# Fitting a minibinder to a Pinctada C1q domain

The surface that concerned us lay on a C1q domain-containing protein from Pinctada. It was built mostly of β-strands, with aromatic and aliphatic side chains bordered by polar and charged ones. Over it sat a 74-residue minibinder, which presented two helices and two strands.

The target sequence: MSRHSLVIGERNLGNIAFTAHVLRDRVIEKPNETIRFDEIALNNGLGYDFKTGVFTCPLSGEYFFAVSINTDKMRQIVTELVVNDHVMMRVHPASRRLKSNQCSPGIITNLQIGEQVFVRTPIDQSDVKLYGTRKSTFMGFRIK

The starting binder: SRRRRELIERYLRRLERVYARIERQAAESPGSEALREFLRHLEEFMDNLDDMVADNDVEVEERPDGSIALIRLR

Predicted structure:
């Protein structure tokens, strides 16, 4: 019987958007690691998984994504926003922004169901420190 | 760089439409603090993007799938 899956699908997919933060200061020891934004402020449509840090597209469409990363200002850590296997945006460290602005440029991209979007640490840097308490954020919204 | 400016303007127009749509959804759901937090983040992003463009701090990159990325240079 698929009655419960239909109702869940409509309720879960009515307004697809998420905002997630890094809860506590964390060091990501290995390079090329997906960043887990583990404090969920919004997860309509349930596309974002805080355990993996991956947004999996639940409904085809046009999406907006933005990333803000707060990290060790003594290092030049450039994280990457990735769609499937393609780097779509590099998120430059806050130290290259002399203003108090912590937001980086976002992207608008088309997604099909099942496509994955995530933020990862550089392939050649280990022990990347991320500051928590909503200083590092990953967000997305389905435009249509 | 007229092409660069055109890409940035196209990107900003899309962001304004995103903002308007989320704002309408937030007005229809007045108890949703998460939508209002999302609006605040997006508004700050758009405000800072204008400054970054004006200061020549950003570069544009059009991807093969038609998406546009703006990369901070400074």
């Amino acid at each position: 019987m698929s009655r419960h899956s239909l109702v869940i699908g409509e309720r879960n997919l009515g307004n697809i958007a998420f905002t997630a933060h890094v809860l506590r200061d964390r060091v990501i020891e290995k390079p090329n690691e997906t960043i887990r934004f583990d404090e969920i402020a919004l997860n309509n449509g349930l596309g974002y998984d805080f355990k993996t840090g991956v947004f999996t597209c639940p409904l085809s469409g046009e999406y907006f994504f933005a990333v803000s990363i707060n990290t060790d200002k003594m290092r030049q850590i450039v994280t990457e926003l990735v769609v499937n296997d393609h780097v779509m945006m590099r998120v430059h460290p806050a130290s290259r922004r002399l203003k108090s602005n912590q937001c980086s440029p976002g992207i608008i991209t088309n997604l099909q169901i099942g496509e994955q979007v995530f933020v990862r640490t550089p392939i050649d840097q280990s022990d990347v420190k991320l500051y928590g308490t909503r200083k590092s954020t990953f967000m997305g919204f389905r435009i249509k | 760089s007229r092409r660069r400016r055109e890409l940035i303007e196209r990107y900003l127009r899309r962001l304004e439409r995103v903002y308007a749509r989320i704002e309408r959804q937030a007005a229809e759901s007045p108890g949703s603090e998460a939508l209002r937090e999302f609006l605040r983040h997006l508004e700050e992003f758009m405000d800072n993007l204008d400054d970054m463009v004006a200061d020549n701090d950003v570069e544009v990159e059009e991807r093969p799938d038609g998406s546009i990325a703006l990369i901070r240079l400074r």

Every structure and binding effect here was computed, and none was measured. A script chose the mutations, always in the binder. Each variant was built on the running best and compared with it, and only improvements were carried forward.

## The binder's tail and helical face

We began with R74Q, which left the modelled likelihood of binding about the same. The terminal arginine had no steady partner, and although the pose shifted, glutamine only brushed target H92.

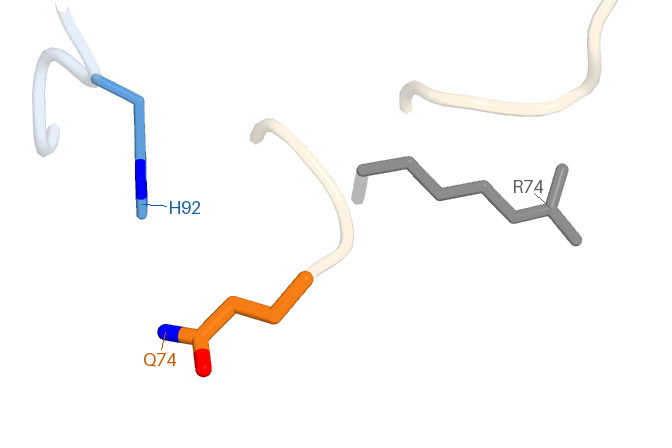
R74Q near target H92, with the old binder laid onto the new pose, the old side chain gray, the new one orange and the target blue. In every panel, a dashed line is a polar contact in that particular model; only those that persist from model to model count as bonds in the text.

Next came Y11F, L35W and L70F, a variant more likely to bind, by the model, and so the new running best. In a shifted pose, binder F11 still rested on target I108 but lacked tyrosine's hydrogen bond to the G106 backbone, while binder F70 made only light contact. Where leucine had grazed target L42, tryptophan spread across N15, A17, L42 and N44. That broad ring plausibly helped, though no variant isolated it.

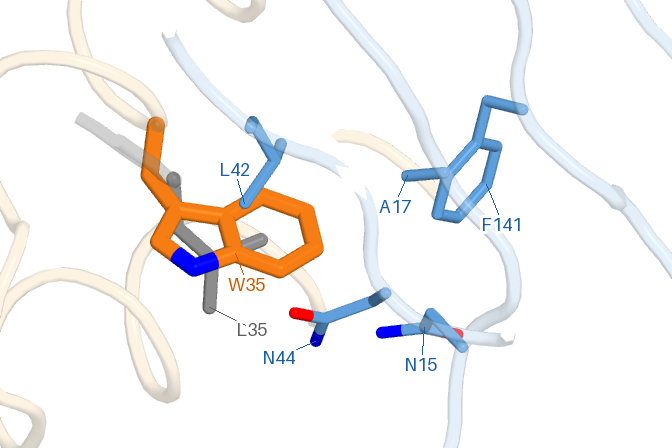
L35W among target N15, A17, L42, N44 and F141.

With I22F, W35D and R72Y, predicted binding became far less likely. The binder could not be placed reliably, so its new contacts were unknown. Trading the broad tryptophan for a small, charged aspartate was one suspect, and crowding target F141 with phenylalanine was another.

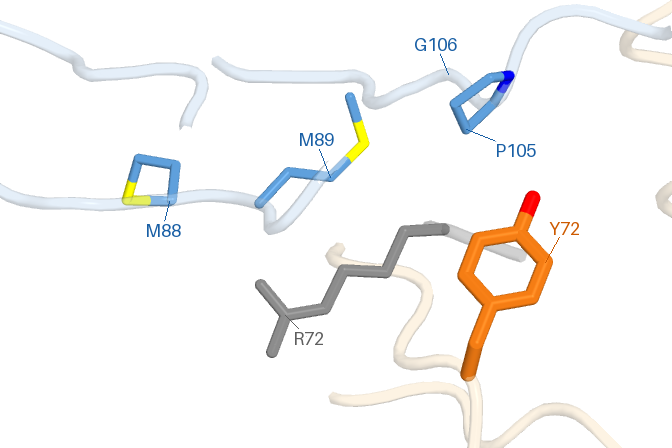
R72Y near target M88, M89, P105 and G106, with the variant laid onto the earlier pose.

R14G, E37A and H41R made little difference to the prediction. Salt bridges to target E62 and R134 disappeared, while the new arginine lay against target H21 and hydrogen-bonded to the R134 backbone. Either those bridges contributed little, as often happens near water, or the new contacts compensated.

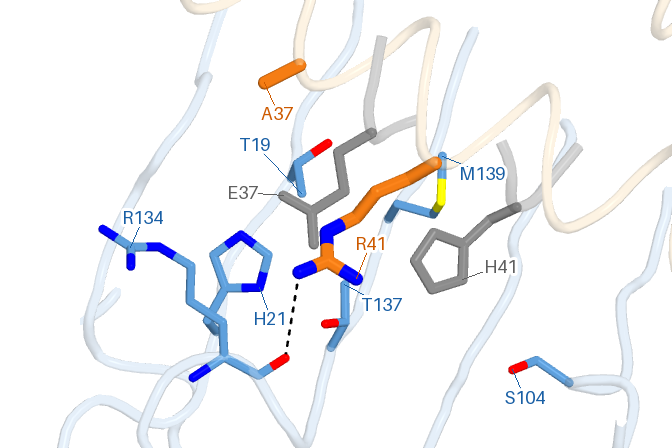
H41R and E37A near target H21, R134 and M139.

The model judged L15F, A34W, W35H and L42V less likely to bind, and offered no dependable pose. Histidine may have covered the patch around target A17 less fully than tryptophan, but the other changes in size could also have spoiled the fit.

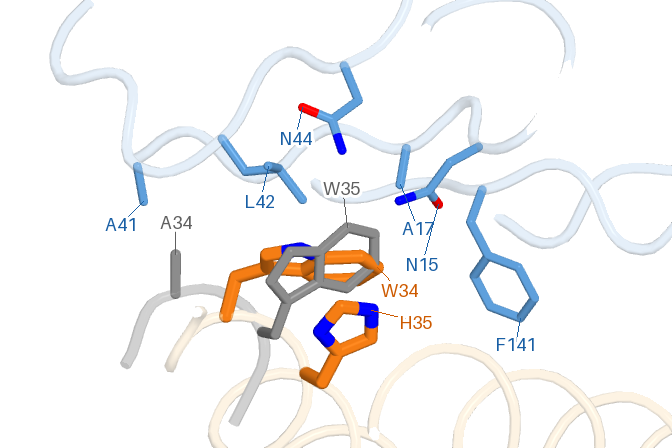
A34W and W35H beside target N15, A17, A41, L42 and N44.

F11K, L42K and R63Y left binding far less likely in the model, with the pose unresolved. Binder F11 had rested on target I108, and binder L42 had lain near target F64. Lysines in such greasy surroundings probably carried a cost, since burying a charge strips away its water.

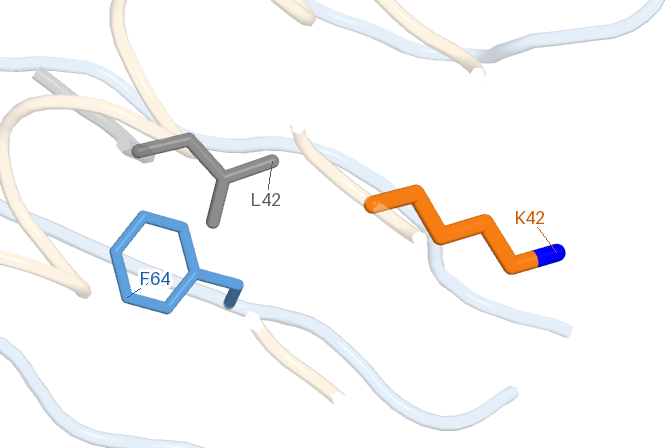
L42K near target F64, with the variant laid onto the earlier pose.

For R14F, Q25N, H41L and E44Y, the computed chance of binding fell. The old side chains had engaged target E62, N15 and M139, and skimmed Q102. Without a trustworthy new pose, the contacts could not explain the decline.

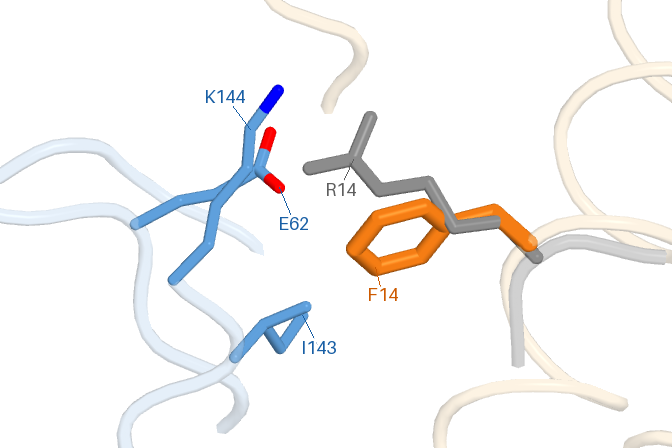
R14F near target E62, I143 and K144, with the variant laid onto the earlier pose.

A variant carrying R14Q, F38M and A69L was predicted to bind about as readily as the running best. Glutamine replaced the salt bridge to target E62 with a hydrogen bond, methionine preserved the packing on target M139 and F141, and leucine reached target M88 and M89. These looked like workable substitutes with no net benefit.

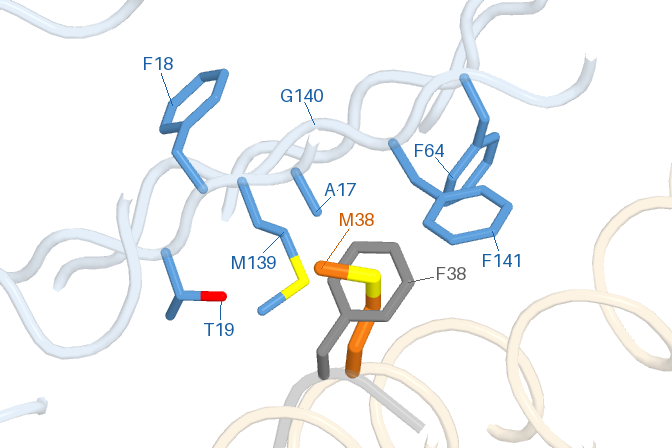
F38M amid target A17, F64, M139, G140 and F141.

Q25P, A34I, E37A and E44D sharply lowered the modelled likelihood of binding, and no reliable pose emerged. E37A had already appeared in a neutral variant, so suspicion fell more on proline, which disrupts helices and could not reproduce glutamine's hydrogen bond to target N15.

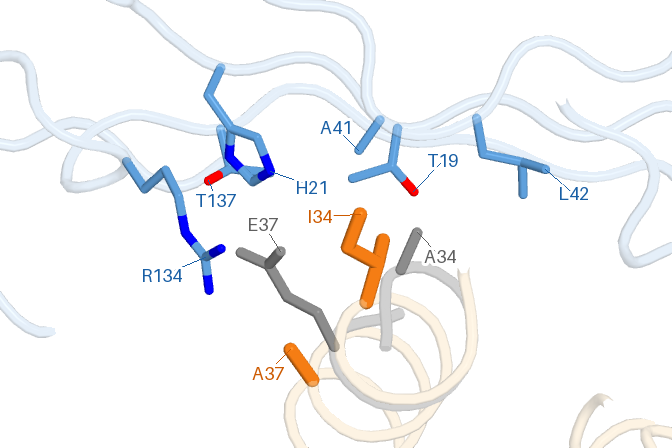
A34I and E37A near target H21, A41, L42 and R134.

## The target's I108 strand and F141 patch

I68L alone left the prediction essentially unchanged. Isoleucine had only grazed target E62, and leucine found no steady partner, so little seemed to depend on this side chain.

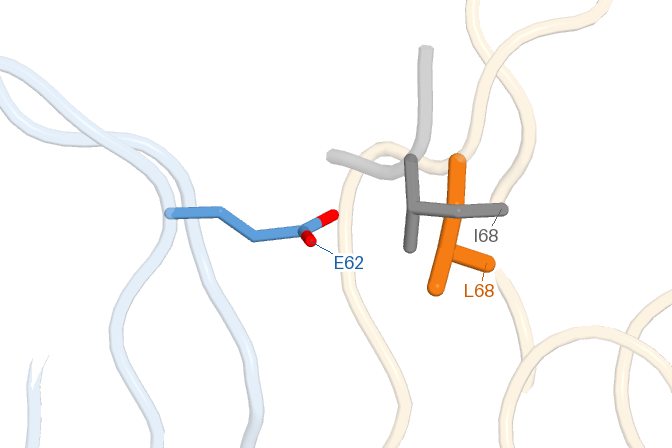
I68L near target E62.

V18A, also alone, made binding more likely by the model and joined the running best. Alanine still touched target F141, but the pose shifted. Binder R63 and S67 now packed against target M88 and T109, respectively, and binder F70 formed a backbone-to-backbone hydrogen bond with target G106. Trimming a helix side chain had apparently let the binder's second strand settle alongside a target strand.

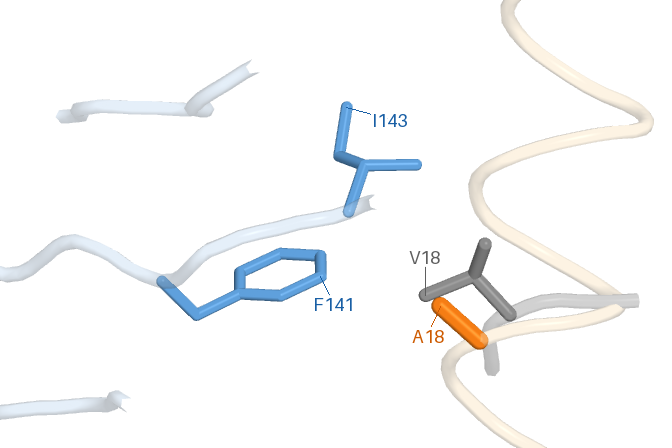
V18A beside target F141 and I143.

On this new background came I68L again, and predicted binding held level. Both isoleucine and leucine hydrogen-bonded to target I108, backbone to backbone, which probably explained the tolerance, even though binder A69 lost its contact with target I107.

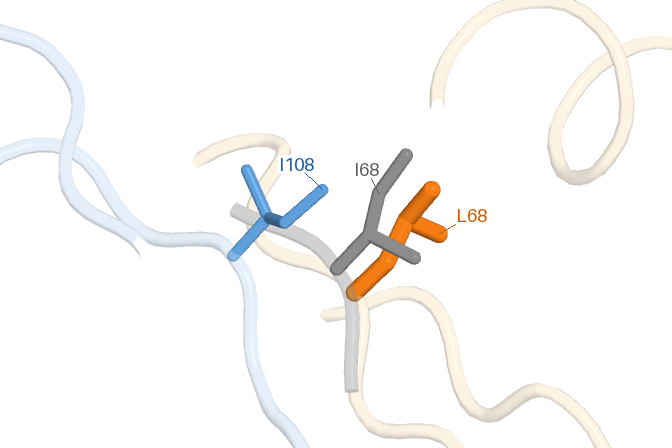
I68L beside target I108.

Together, A18M, R21N and I68D were far less likely to bind, according to the model. Methionine reached target F64 and I143 as well as F141, but the pose moved. Asparagine lost arginine's hydrogen bonds to target N15 and I143, and aspartate bonded to the target's N110 backbone in place of the pairing with I108. Extra packing apparently could not repay those losses.

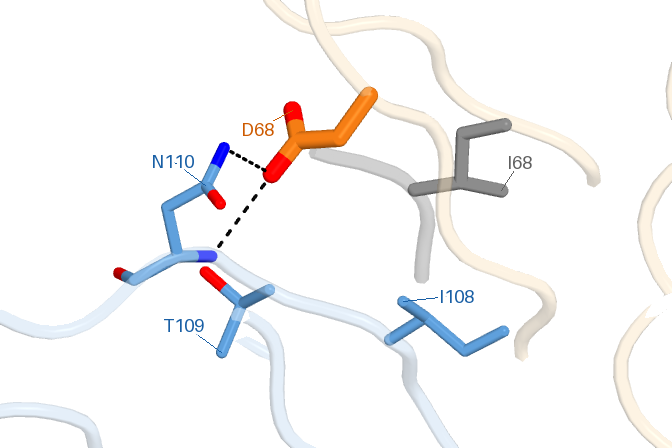
I68D near target I108, T109 and N110, with the old binder laid onto the new pose.

## Around target P105 and back across the helices

A69L, R72P and R74Q made modelled binding far more likely, and all three were carried forward. Leucine kept alanine's contact with target I107 and added M88 and M89. Proline nestled against target C103, S104 and P105, where arginine had made only glancing contact nearby, and glutamine lay on target H92. Closer packing along the strand and tail was the likely reason. Only R72P was untried, but the other two had been tested in earlier poses, so proline could not take sole credit.

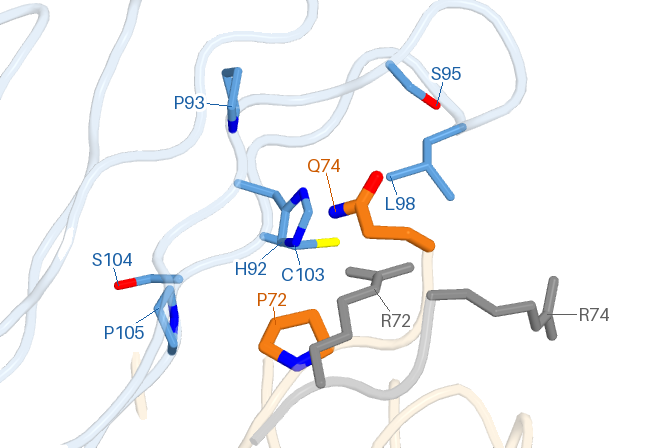
R72P and R74Q near target H92, C103, S104 and P105.

After L15E, A34L and Q74E, the predicted chance of binding dropped steeply, and the binder had no dependable placement. Binder L15 had packed against target F64 and F141, so a carboxylate facing those rings was a plausible cause.

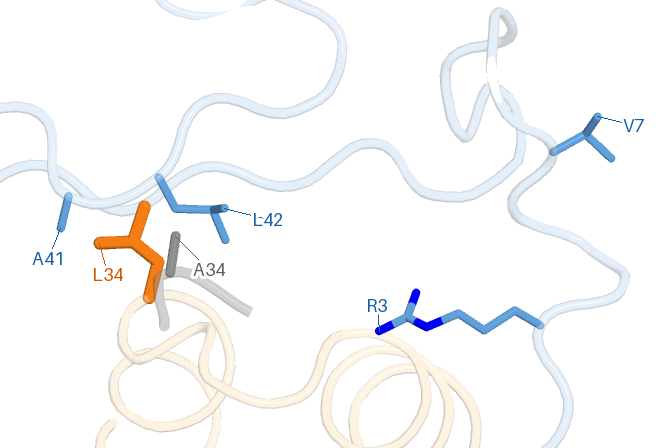
A34L near target R3, V7, A41 and L42.

R17E, R21K, I22V and H41L gave a variant that the model found more likely to bind, and it became the running best. Glutamate came lightly against target I143 and K144. Lysine kept arginine's hydrogen bond to the target's I143 backbone, gave up those to N15 and R142, and lay against F141. Valine and leucine preserved contacts with target F141 and M139, respectively. With packing both gained and lost elsewhere, no single cause stood out.

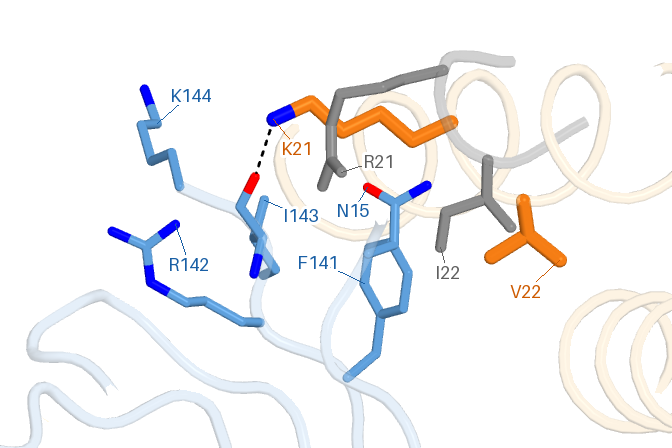
R21K and I22V near target N15, F141, R142 and I143.

## Target E62, F64 and the H92 loop

R14E, K21S and E44F came out far less likely to bind in the prediction. Glutamate gained a salt bridge to target K144 but faced the like charge of E62. Serine lost the bond to the target's I143 backbone and scarcely reached F141, while phenylalanine added contact with target C103. Since earlier variants had tolerated losing binder R14, repulsion or the shortened lysine seemed likelier causes than the missing arginine.

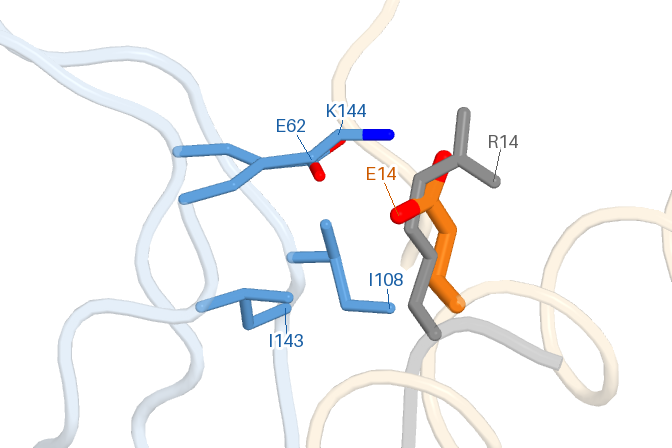
R14E among target E62, I108, I143 and K144.

With A18Q, E37D and F45V, the model rated binding much less likely. Glutamine made new hydrogen bonds, but binder K21 lost its hold on target F141 and I143. Aspartate fell short of glutamate's bonds to target H21 and R134. Valine still met target F64 and A66 but missed P105 and G106, which the ring had covered. Crowding at one site and lost reach at the others may have combined.

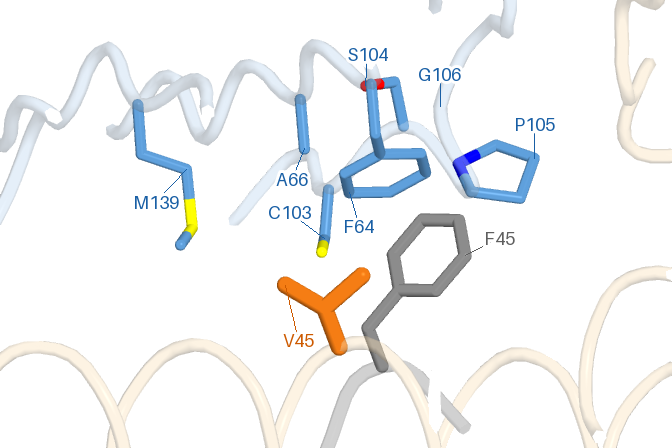
F45V near target F64, A66, P105 and G106.

E44S, R63D and P72Y reduced the computed likelihood of binding. Serine gave up a faint contact with target Q102, and aspartate lost arginine's hydrogen bond to the target's M88 backbone. Tyrosine kept target P105 but exchanged S104 for H92. Binder S67 and L69 also lost packing, which suggested a less snug strand.

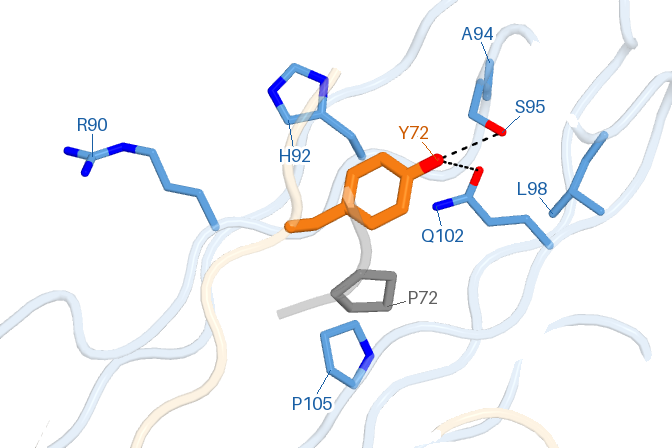
P72Y near target H92, Q102 and P105.

## The interface as a whole

The best design overall carried Y11F, R17E, V18A, R21K, I22V, L35W, H41L, A69L, L70F, R72P and R74Q. By the model, it was far more likely to bind than the start, and its interface was predicted with confidence.

Its sequence: SRRRRELIERFLRRLEEAYAKVERQAAESPGSEAWREFLRLLEEFMDNLDDMVADNDVEVEERPDGSILFIPLQ

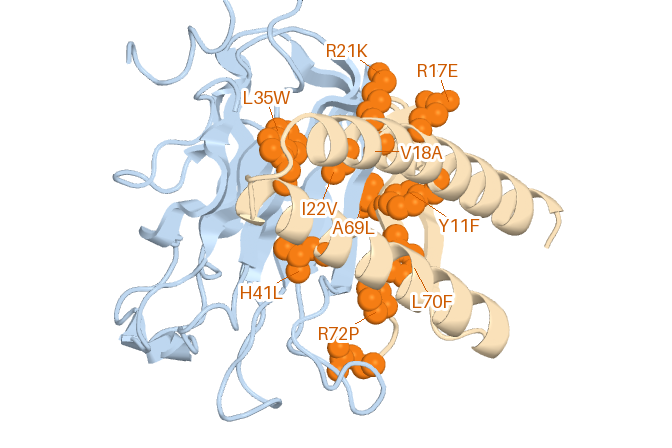
The whole final complex, with the target pale blue, the binder pale orange and side chains that differ from the start as orange spheres.

So what did this target want? The predictions favored a hydrophobic helical face, with binder F11, L15, F38, L42 and F45 covering the sheet around target F64, I108 and F141, and a broad ring at binder position 35. They favored a small residue at binder position 18, the only improvement traced to a single mutation, and a long basic one at 21 that reached the target's I143 backbone.

They also favored a closely fitted second strand. Binder positions 68 and 70 paired through their backbones with target I108 and G106, while binder L69, P72 and Q74 packed against target M89, P105 and H92, respectively.

The salt bridges from binder positions 14 and 37 appeared negotiable. The things to avoid, all inferred from combined mutations, were charges on the binder's hydrophobic face, an acid facing target E62, proline in the first helix, bulk at binder position 18, and smaller side chains at binder positions 21, 35 and 45.